Interviewer: What chemical problem does this site on EgtD, a histidine-specific methyltransferase from Caulobacteraceae, pose for a binder?

Designer: It combines a strand whose backbone needs hydrogen-bond partners with largely nonpolar side chains on nearby strands and helices. A binder has to match both. All structures and outcomes here come from a prediction model, not measurement, so real binding may differ.

Interviewer: The target sequence is: MQFLHGAAVFLGAGAHLLVGVDGTRDKARLLPAYDDSRGVTAAFNRNLLVRINRELGAEFDPQAFDHQARFDPQRGRVEMHLASRVRQTVRLQGRVFDFESGETIHTENSYKYPVAMFQQLAHSAGWRSQNHWLAEGVDYAVHALVC

The starting minibinder is: EIKIKLPADFFVIAFKYEDGKIKVVKVVAKDKNGNLVSEEREYKIVDADDVTVTVSNGVKFEIKIDGKSITVQ

The two are predicted to dock like this:
């Protein structure tokens, strides 16, 4: 949350923030949200390879990778990966990258912050927590901060 | 009263109190993929008691900004 630190510097003392963050750590609720049944997230994730091919001259075959959503409970994040379907080699600008079957490219993170963890993050970035509110039935919170 | 709809998984509303009045400085909102979805970039000083925030994931908050206190309902 580099934004919190920069905001404190830019806005100066006495500034207030209202911040809405998702604190959900239940992977049964998270994984379907990041691996939808229509494949929209998978298509978005694979398109990264198409862009790398176009912009950096890589030789990825996007159809040789499968989208995976993973939840890392220690880091509190959903991770998006592209898993190689087969053992393969990919060239990128004269470099060679080997992938075993099932080896992944880690493409994206979405961090989830329960209340106490977000309060600690905010404090370390120079903000005092004044109050917080939880949405009914979900682990989404609105935090009131002051610096 | 200020009503802001934010179809977002993450939002920030930055504001200051000036002579007991609210000055909203900035609103930032992003969806689950990190795409910016905020529609406003500039703000003016407002004399408001309330700010209503609706979140795109089906979560709705009504946020009241009243003097030195903030109320969520």
């Amino acid at each position: 949350m580099q934004f919190l630190h920069g905001a404190a510097v830019f806005l100066g003392a006495g500034a207030h923030l209202l911040v809405g963050v998702d604190g959900t750590r239940d992977k049964a609720r998270l994984l379907p949200a990041y691996d939808d049944s229509r494949g929209v997230t998978a298509a978005f994730n694979r398109n990264l390879l198409v862009r790398i091919n176009r912009e950096l001259g890589a030789e990825f075959d996007p159809q040789a990778f499968d989208h995976q959503a993973r939840f890392d409970p220690q880091r509190g994040r959903v991770e998006m990966h592209l898993a190689s379907r087969v053992r393969q080699t990919v060239r990128l600008q004269g470099r060679v990258f080997d992938f075993e079957s099932g080896e992944t490219i880690h493409t994206e993170n979405s961090y989830k912050y329960p209340v106490a963890m977000f309060q600690q993050l905010a404090h370390s970035a120079g903000w005092r927590s004044q109050n917080h509110w939880l949405a009914e039935g979900v682990d989404y919170a609105v935090h009131a901060l002051v610096c | 009263e200020i009503k802001i709809k934010l179809p977002a998984d993450f939002f920030v509303i930055a504001f200051k109190y000036e002579d007991g009045k609210i000055k909203v400085v900035k609103v930032v909102a992003k969806d689950k993929n990190g795409n910016l979805v905020s529609e406003e970039r500039e703000y003016k000083i407002v004399d408001a008691d309330d700010v209503t925030v609706t979140v795109s994931n089906g979560v709705k908050f009504e946020i009241k900004i009243d003097g030195k206190s903030i109320t969520v309902q």

What does the binder mutation Asn33Phe do?

Designer: Predicted affinity is higher, and this becomes the working design, which already pairs its second strand with the target's His16, Leu18 and Gly20. In a binder loop, Asn33 only grazes the target's Glu108. Phenylalanine rests against Thr41, Phe44 and Met80, probably burying nonpolar surface that a small amide cannot.

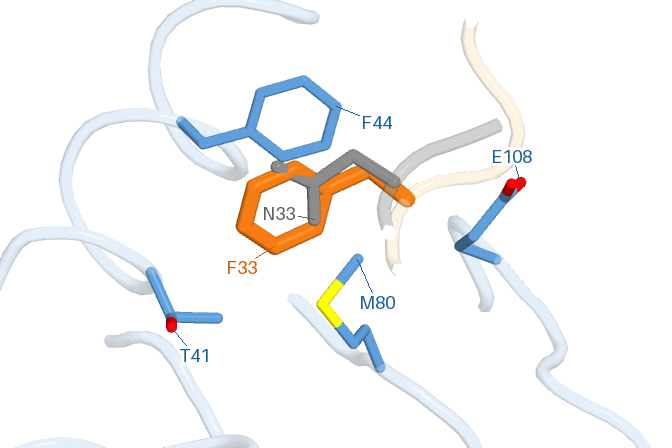
Asn33Phe by the target's Thr41, Phe44, Met80 and Glu108, with the old side chain gray, the new orange and the target blue. Only one of the repeated predictions is pictured each time, with dashes for its possible hydrogen bonds; the text goes by what most predictions agree on, which may be fewer bonds.

Interviewer: How about Phe15Ala/Phe33Tyr/Asn35Gln/Phe61Leu?

Designer: The variant is less likely to bind, by the model. Tyr33 keeps the loop's contacts and adds a hydrogen bond to the target's Thr41, while Gln35 still meets Phe44. On the binder's strands, however, Ala15 loses side-chain contact with the target's His16 and Leu18, and Leu61 gives up Ala135 and Tyr140. Removing both rings may be the cost.

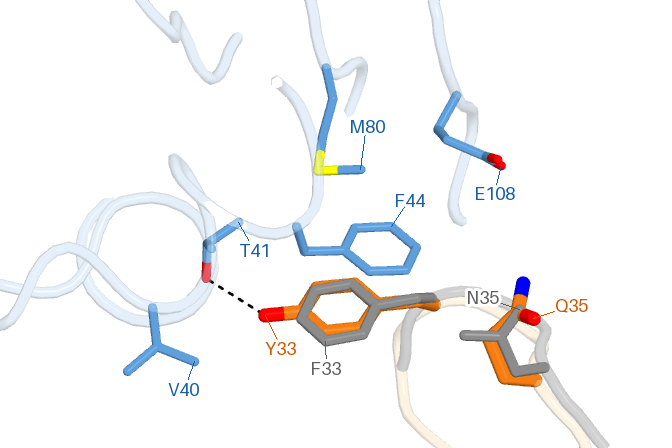
Phe33Tyr and Asn35Gln near the target's Thr41, Phe44 and Met80.

Interviewer: And Phe33Asp/Val59Phe?

Designer: That pair is computed to be unfavorable. Asp33 only brushes the target's Phe44, leaving Thr41 and Met80, and a carboxylate probably suits this greasy patch poorly. Phe59, on the sixth strand, finds no lasting contact.

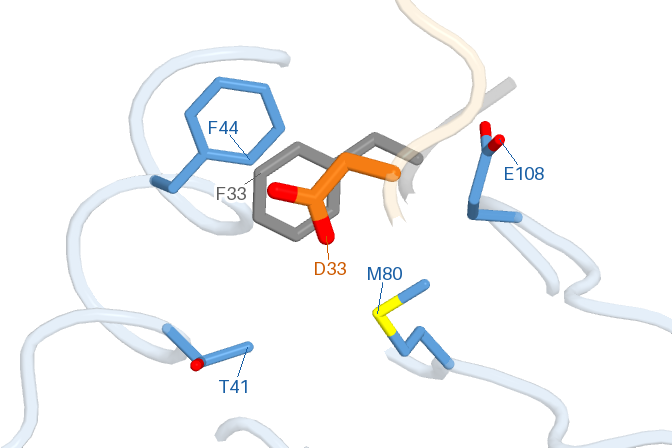
Phe33Asp with the target's Thr41, Phe44, Met80 and Glu108.

Interviewer: What happens with Phe15Leu?

Designer: It is predicted to be harmless, with no gain, so the working design stands. Leucine preserves the backbone bond to the target's His16 and the side-chain contacts with His16 and Leu18. An aromatic ring seems unnecessary here.

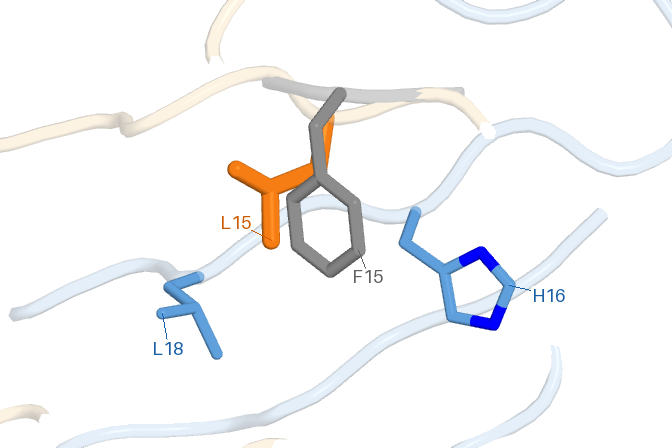
Phe15Leu beside the target's His16 and Leu18.

Interviewer: What of Phe10Met/Asn35Arg?

Designer: Predicted affinity is about the same, and neither is kept. On the pairing strand, Met10 loses phenylalanine's contact with the target's Val19, apparently at little cost. Arg35 lies against the target's Phe44, as asparagine does.

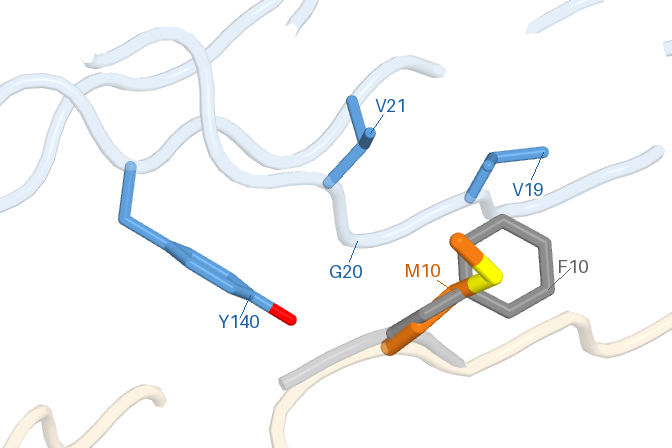
Phe10Met among the target's Val19, Gly20, Val21 and Tyr140.

Interviewer: How does Ala8Pro/Phe33Asn/Val59Ile/Val72Ile fare?

Designer: It is expected to be a weaker binder. Asn33 touches the target's Phe44 but not Thr41 or Met80, undoing the mutation that helped on its own. Pro8 gains a backbone bond to the target's Tyr140 as the binder's Asp9 loses one. Ile59 stays peripheral, and Ile72, on the last strand, loses the target's Trp133.

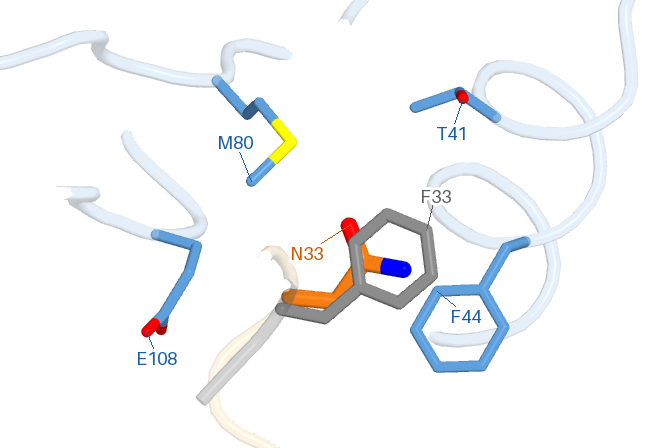
Phe33Asn near the target's Thr41, Phe44, Met80 and Glu108.

Interviewer: And Ala8Tyr/Val72Leu?

Designer: Together they are predicted to be harmful. In its loop, Tyr8 merely skims the target's Tyr140, like alanine, while Leu72 loses Trp133. The binder's Phe33 also slips off Met80, so a shifted pose may contribute.

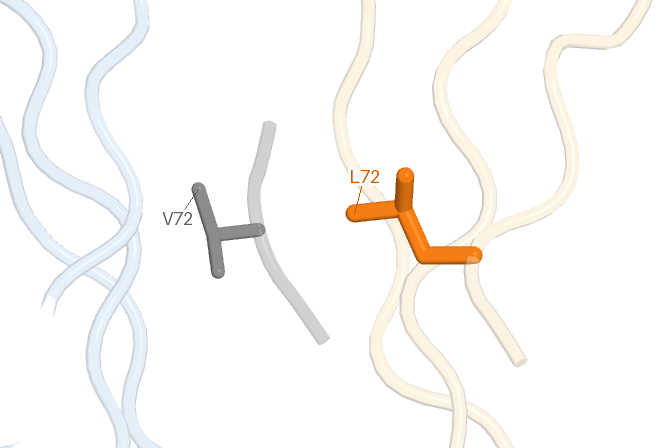
Val72Leu with the old binder overlaid on the new pose, and no target residue near enough to draw.

Interviewer: What does Phe10Tyr/Tyr17Gln do?

Designer: Predicted affinity is lower. Both sit on the pairing strand, where Tyr10 loosens contact with the target's Val19 and Gln17 with His16. Since methionine at 10 also loses Val19 without evident harm, the missing ring at 17 is a plausible cause, though not an isolated one.

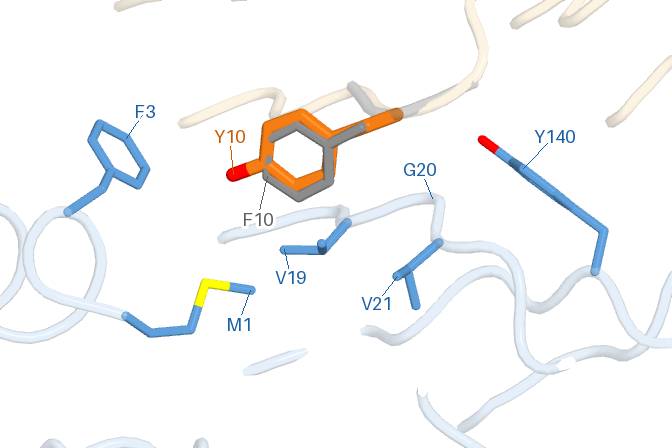
Phe10Tyr with the target's Phe3, Val19, Gly20 and Tyr140.

Interviewer: What about Phe11His/Val72Gln?

Designer: This variant is far less likely to bind, by the model, which cannot place it reliably. In the working design, Phe11 bonds to the backbone of the target's Gly20 and nestles against Val19, Tyr140 and Val142, while Val72 meets Trp133. Polar replacements probably suit these nonpolar contacts badly.

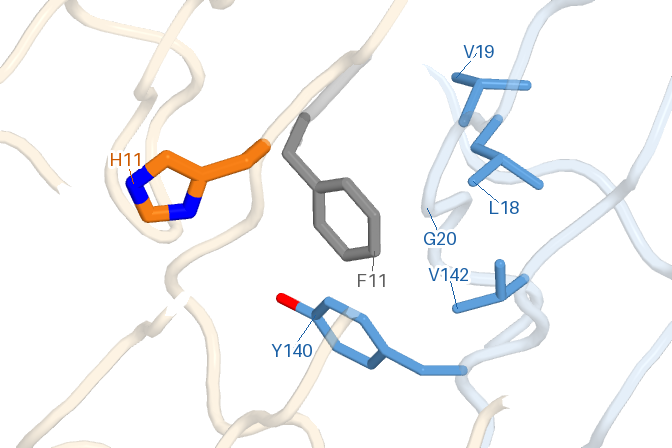
Phe11His by the target's Val19, Gly20, Tyr140 and Val142.

Interviewer: And Phe10Met/Phe61Leu?

Designer: The pair is computed to be neutral and is not adopted. Met10 again loses the target's Val19. Leu61 retains Ala135 and Tyr140, and the binder's Ile63 picks up Val142, perhaps compensating for the smaller side chain.

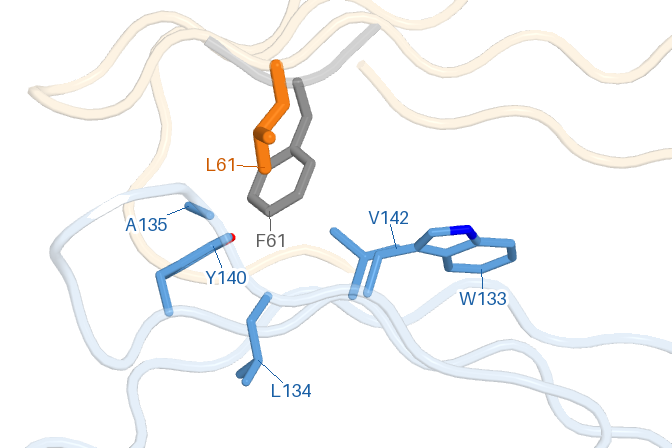
Phe61Leu near the target's Ala135, Tyr140 and Val142.

Interviewer: How does Phe10Met/Phe11Leu/Phe33Met/Val59Thr come out?

Designer: A weaker binder is expected. Leu11 holds the backbone bond to the target's Gly20 but loses the ring's contacts with Val19, Tyr140 and Val142. Met33 still covers its patch, and Met10 and Thr59 make only glancing contact. Position 11 is the likeliest cause, though the mutations are not separated.

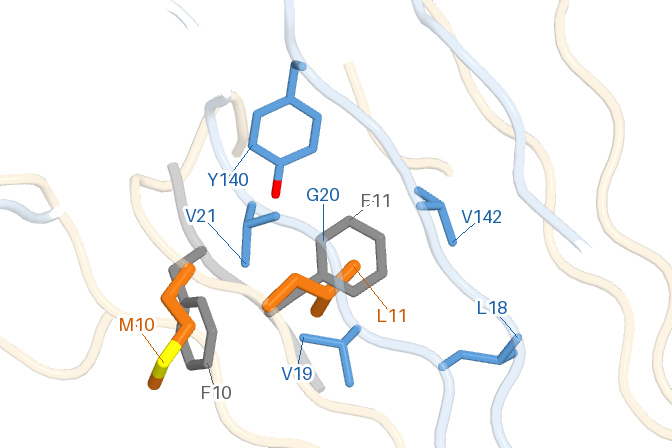
Phe11Leu and Phe10Met near the target's Val19, Gly20, Tyr140 and Val142.

Interviewer: What of Asp9Asn/Val59Tyr?

Designer: Predicted affinity hardly moves, so the working design stays. Asn9 keeps the bond to the target's Tyr140, which uses the binder's backbone and needs no charge. Tyr59 settles against Ala135, Val138 and Tyr140, but the binder's Phe11 loses Tyr140, possibly offsetting that.

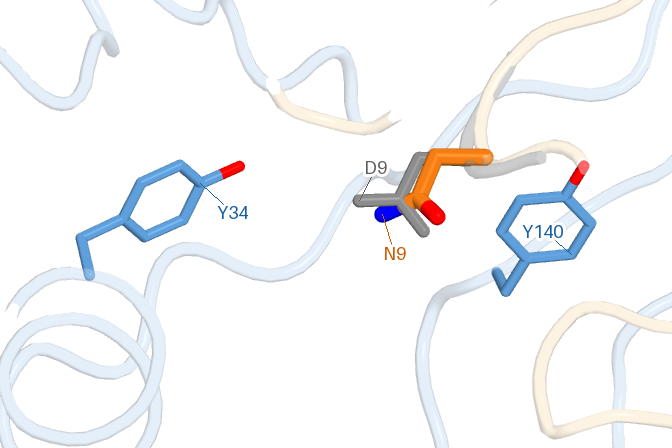
Asp9Asn with the target's Tyr34 and Tyr140.

Interviewer: And Asp49Ala/Val55Thr?

Designer: These are predicted to be helpful, and both enter the working design. They lie on the fifth strand. Thr55 meets the target's Tyr140, where valine makes no lasting contact in the preceding design, and position 49 stays off the target. With small gains and losses elsewhere, the contacts do not fully explain the result.

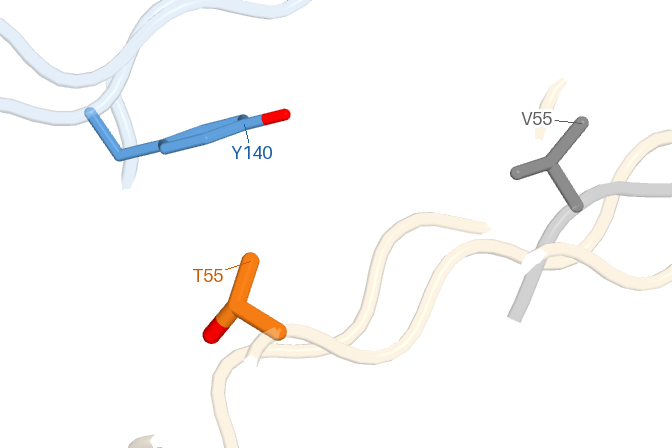
Val55Thr by the target's Tyr140, with the old binder overlaid on the new pose.

Interviewer: What happens with Asp9Tyr/Lys32Leu/Tyr43Pro/Val53Leu?

Designer: The set is computed to be strongly unfavorable. The binder's loop residue Lys32 hydrogen-bonds to the target's Ala33 and Tyr34, whereas Leu32 only leans on Tyr34. Tyr9 keeps its backbone bond, and Leu53 remains marginal. The lost bonds may matter, but Pro43, away from the target, could also strain the fold.

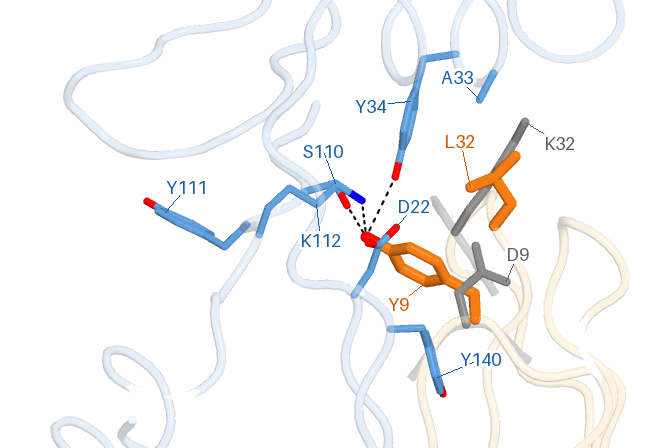
Asp9Tyr and Lys32Leu near the target's Ala33, Tyr34 and Tyr140.

Interviewer: How about Glu1Gln/Asn35Arg/Glu62Lys/Ile70Val?

Designer: It is more likely to bind, by the model, and becomes the working design. Arg35 keeps the target's Phe44, and Val70, on the last strand, keeps Leu18 and Trp133. Positions 1 and 62 make no lasting target contact. Elsewhere, the binder's Phe10, Val59 and Phe61 gain Val19, Tyr140 and Trp133 respectively. Better seating or a more positive charge could help, but no single mutation earns the credit.

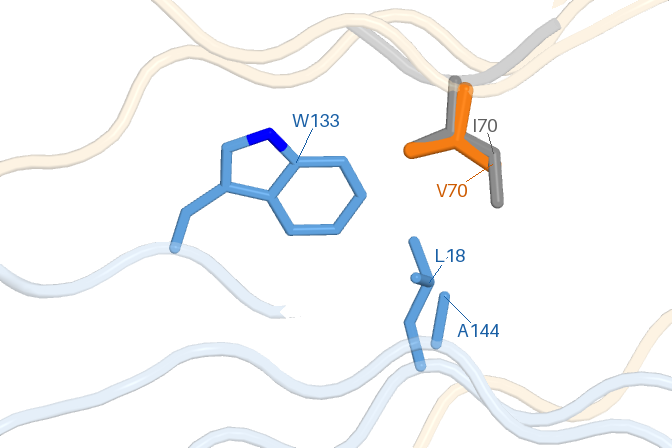
Ile70Val with the target's Leu18, Trp133 and Ala144.

Interviewer: And Phe11Asn/Phe15Arg/Lys32Met/Ile63Trp?

Designer: Predicted affinity is much lower, with no trustworthy placement on the target. Two nonpolar side chains on the pairing strand turn polar, methionine lacks lysine's hydrogen-bonding amine, and tryptophan may crowd the spot where Ile63 meets the target's Val142. Any of these could contribute.

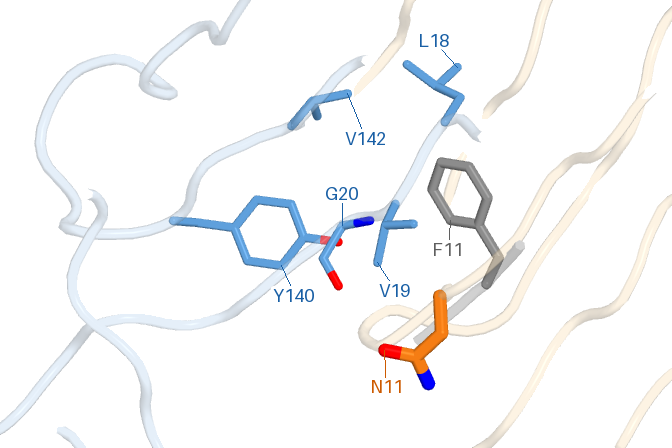
Phe11Asn among the target's Leu18, Val19, Gly20 and Val142.

Interviewer: Which design is best overall?

Designer: The one carrying Glu1Gln/Asn33Phe/Asn35Arg/Asp49Ala/Val55Thr/Glu62Lys/Ile70Val. It has a confidently modelled interface and is expected to be a much stronger binder than the start.

Its sequence is: QIKIKLPADFFVIAFKYEDGKIKVVKVVAKDKFGRLVSEEREYKIVDAADVTVTTSNGVKFKIKIDGKSVTVQ

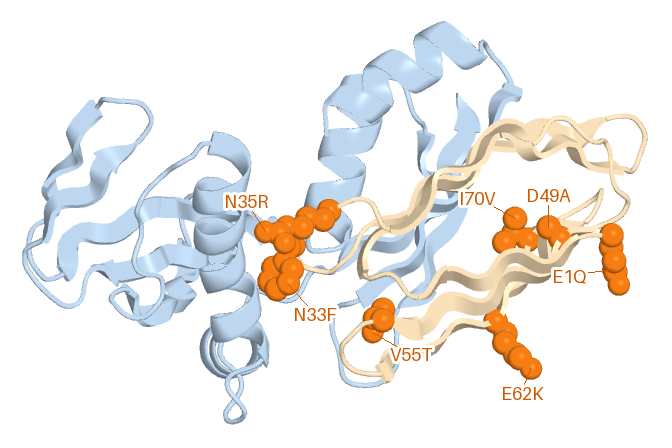
The final complex, with the target pale blue, the binder pale orange and side chains that differ from the start as orange spheres.

Interviewer: What does this target want from a binder?

Designer: The predictions favor a strand pairing through binder positions 11, 13 and 15 with the target's Gly20, Leu18 and His16. They favor phenylalanine at 11, although leucine serves at 15. The clearest gain is phenylalanine at binder position 33, over the target's Thr41, Phe44 and Met80, and the neighboring Lys32 seems worth keeping for its hydrogen bonds.

Nonpolar side chains at binder positions 61, 63, 70 and 72 cover the target's surface around Leu18, Trp133, Tyr140 and Val142, with some tolerance for leucine at 61. Judging mostly from combined mutations, the predictions discourage polar residues at 11, small polar or acidic ones at 33, and replacing Tyr17 or Val72.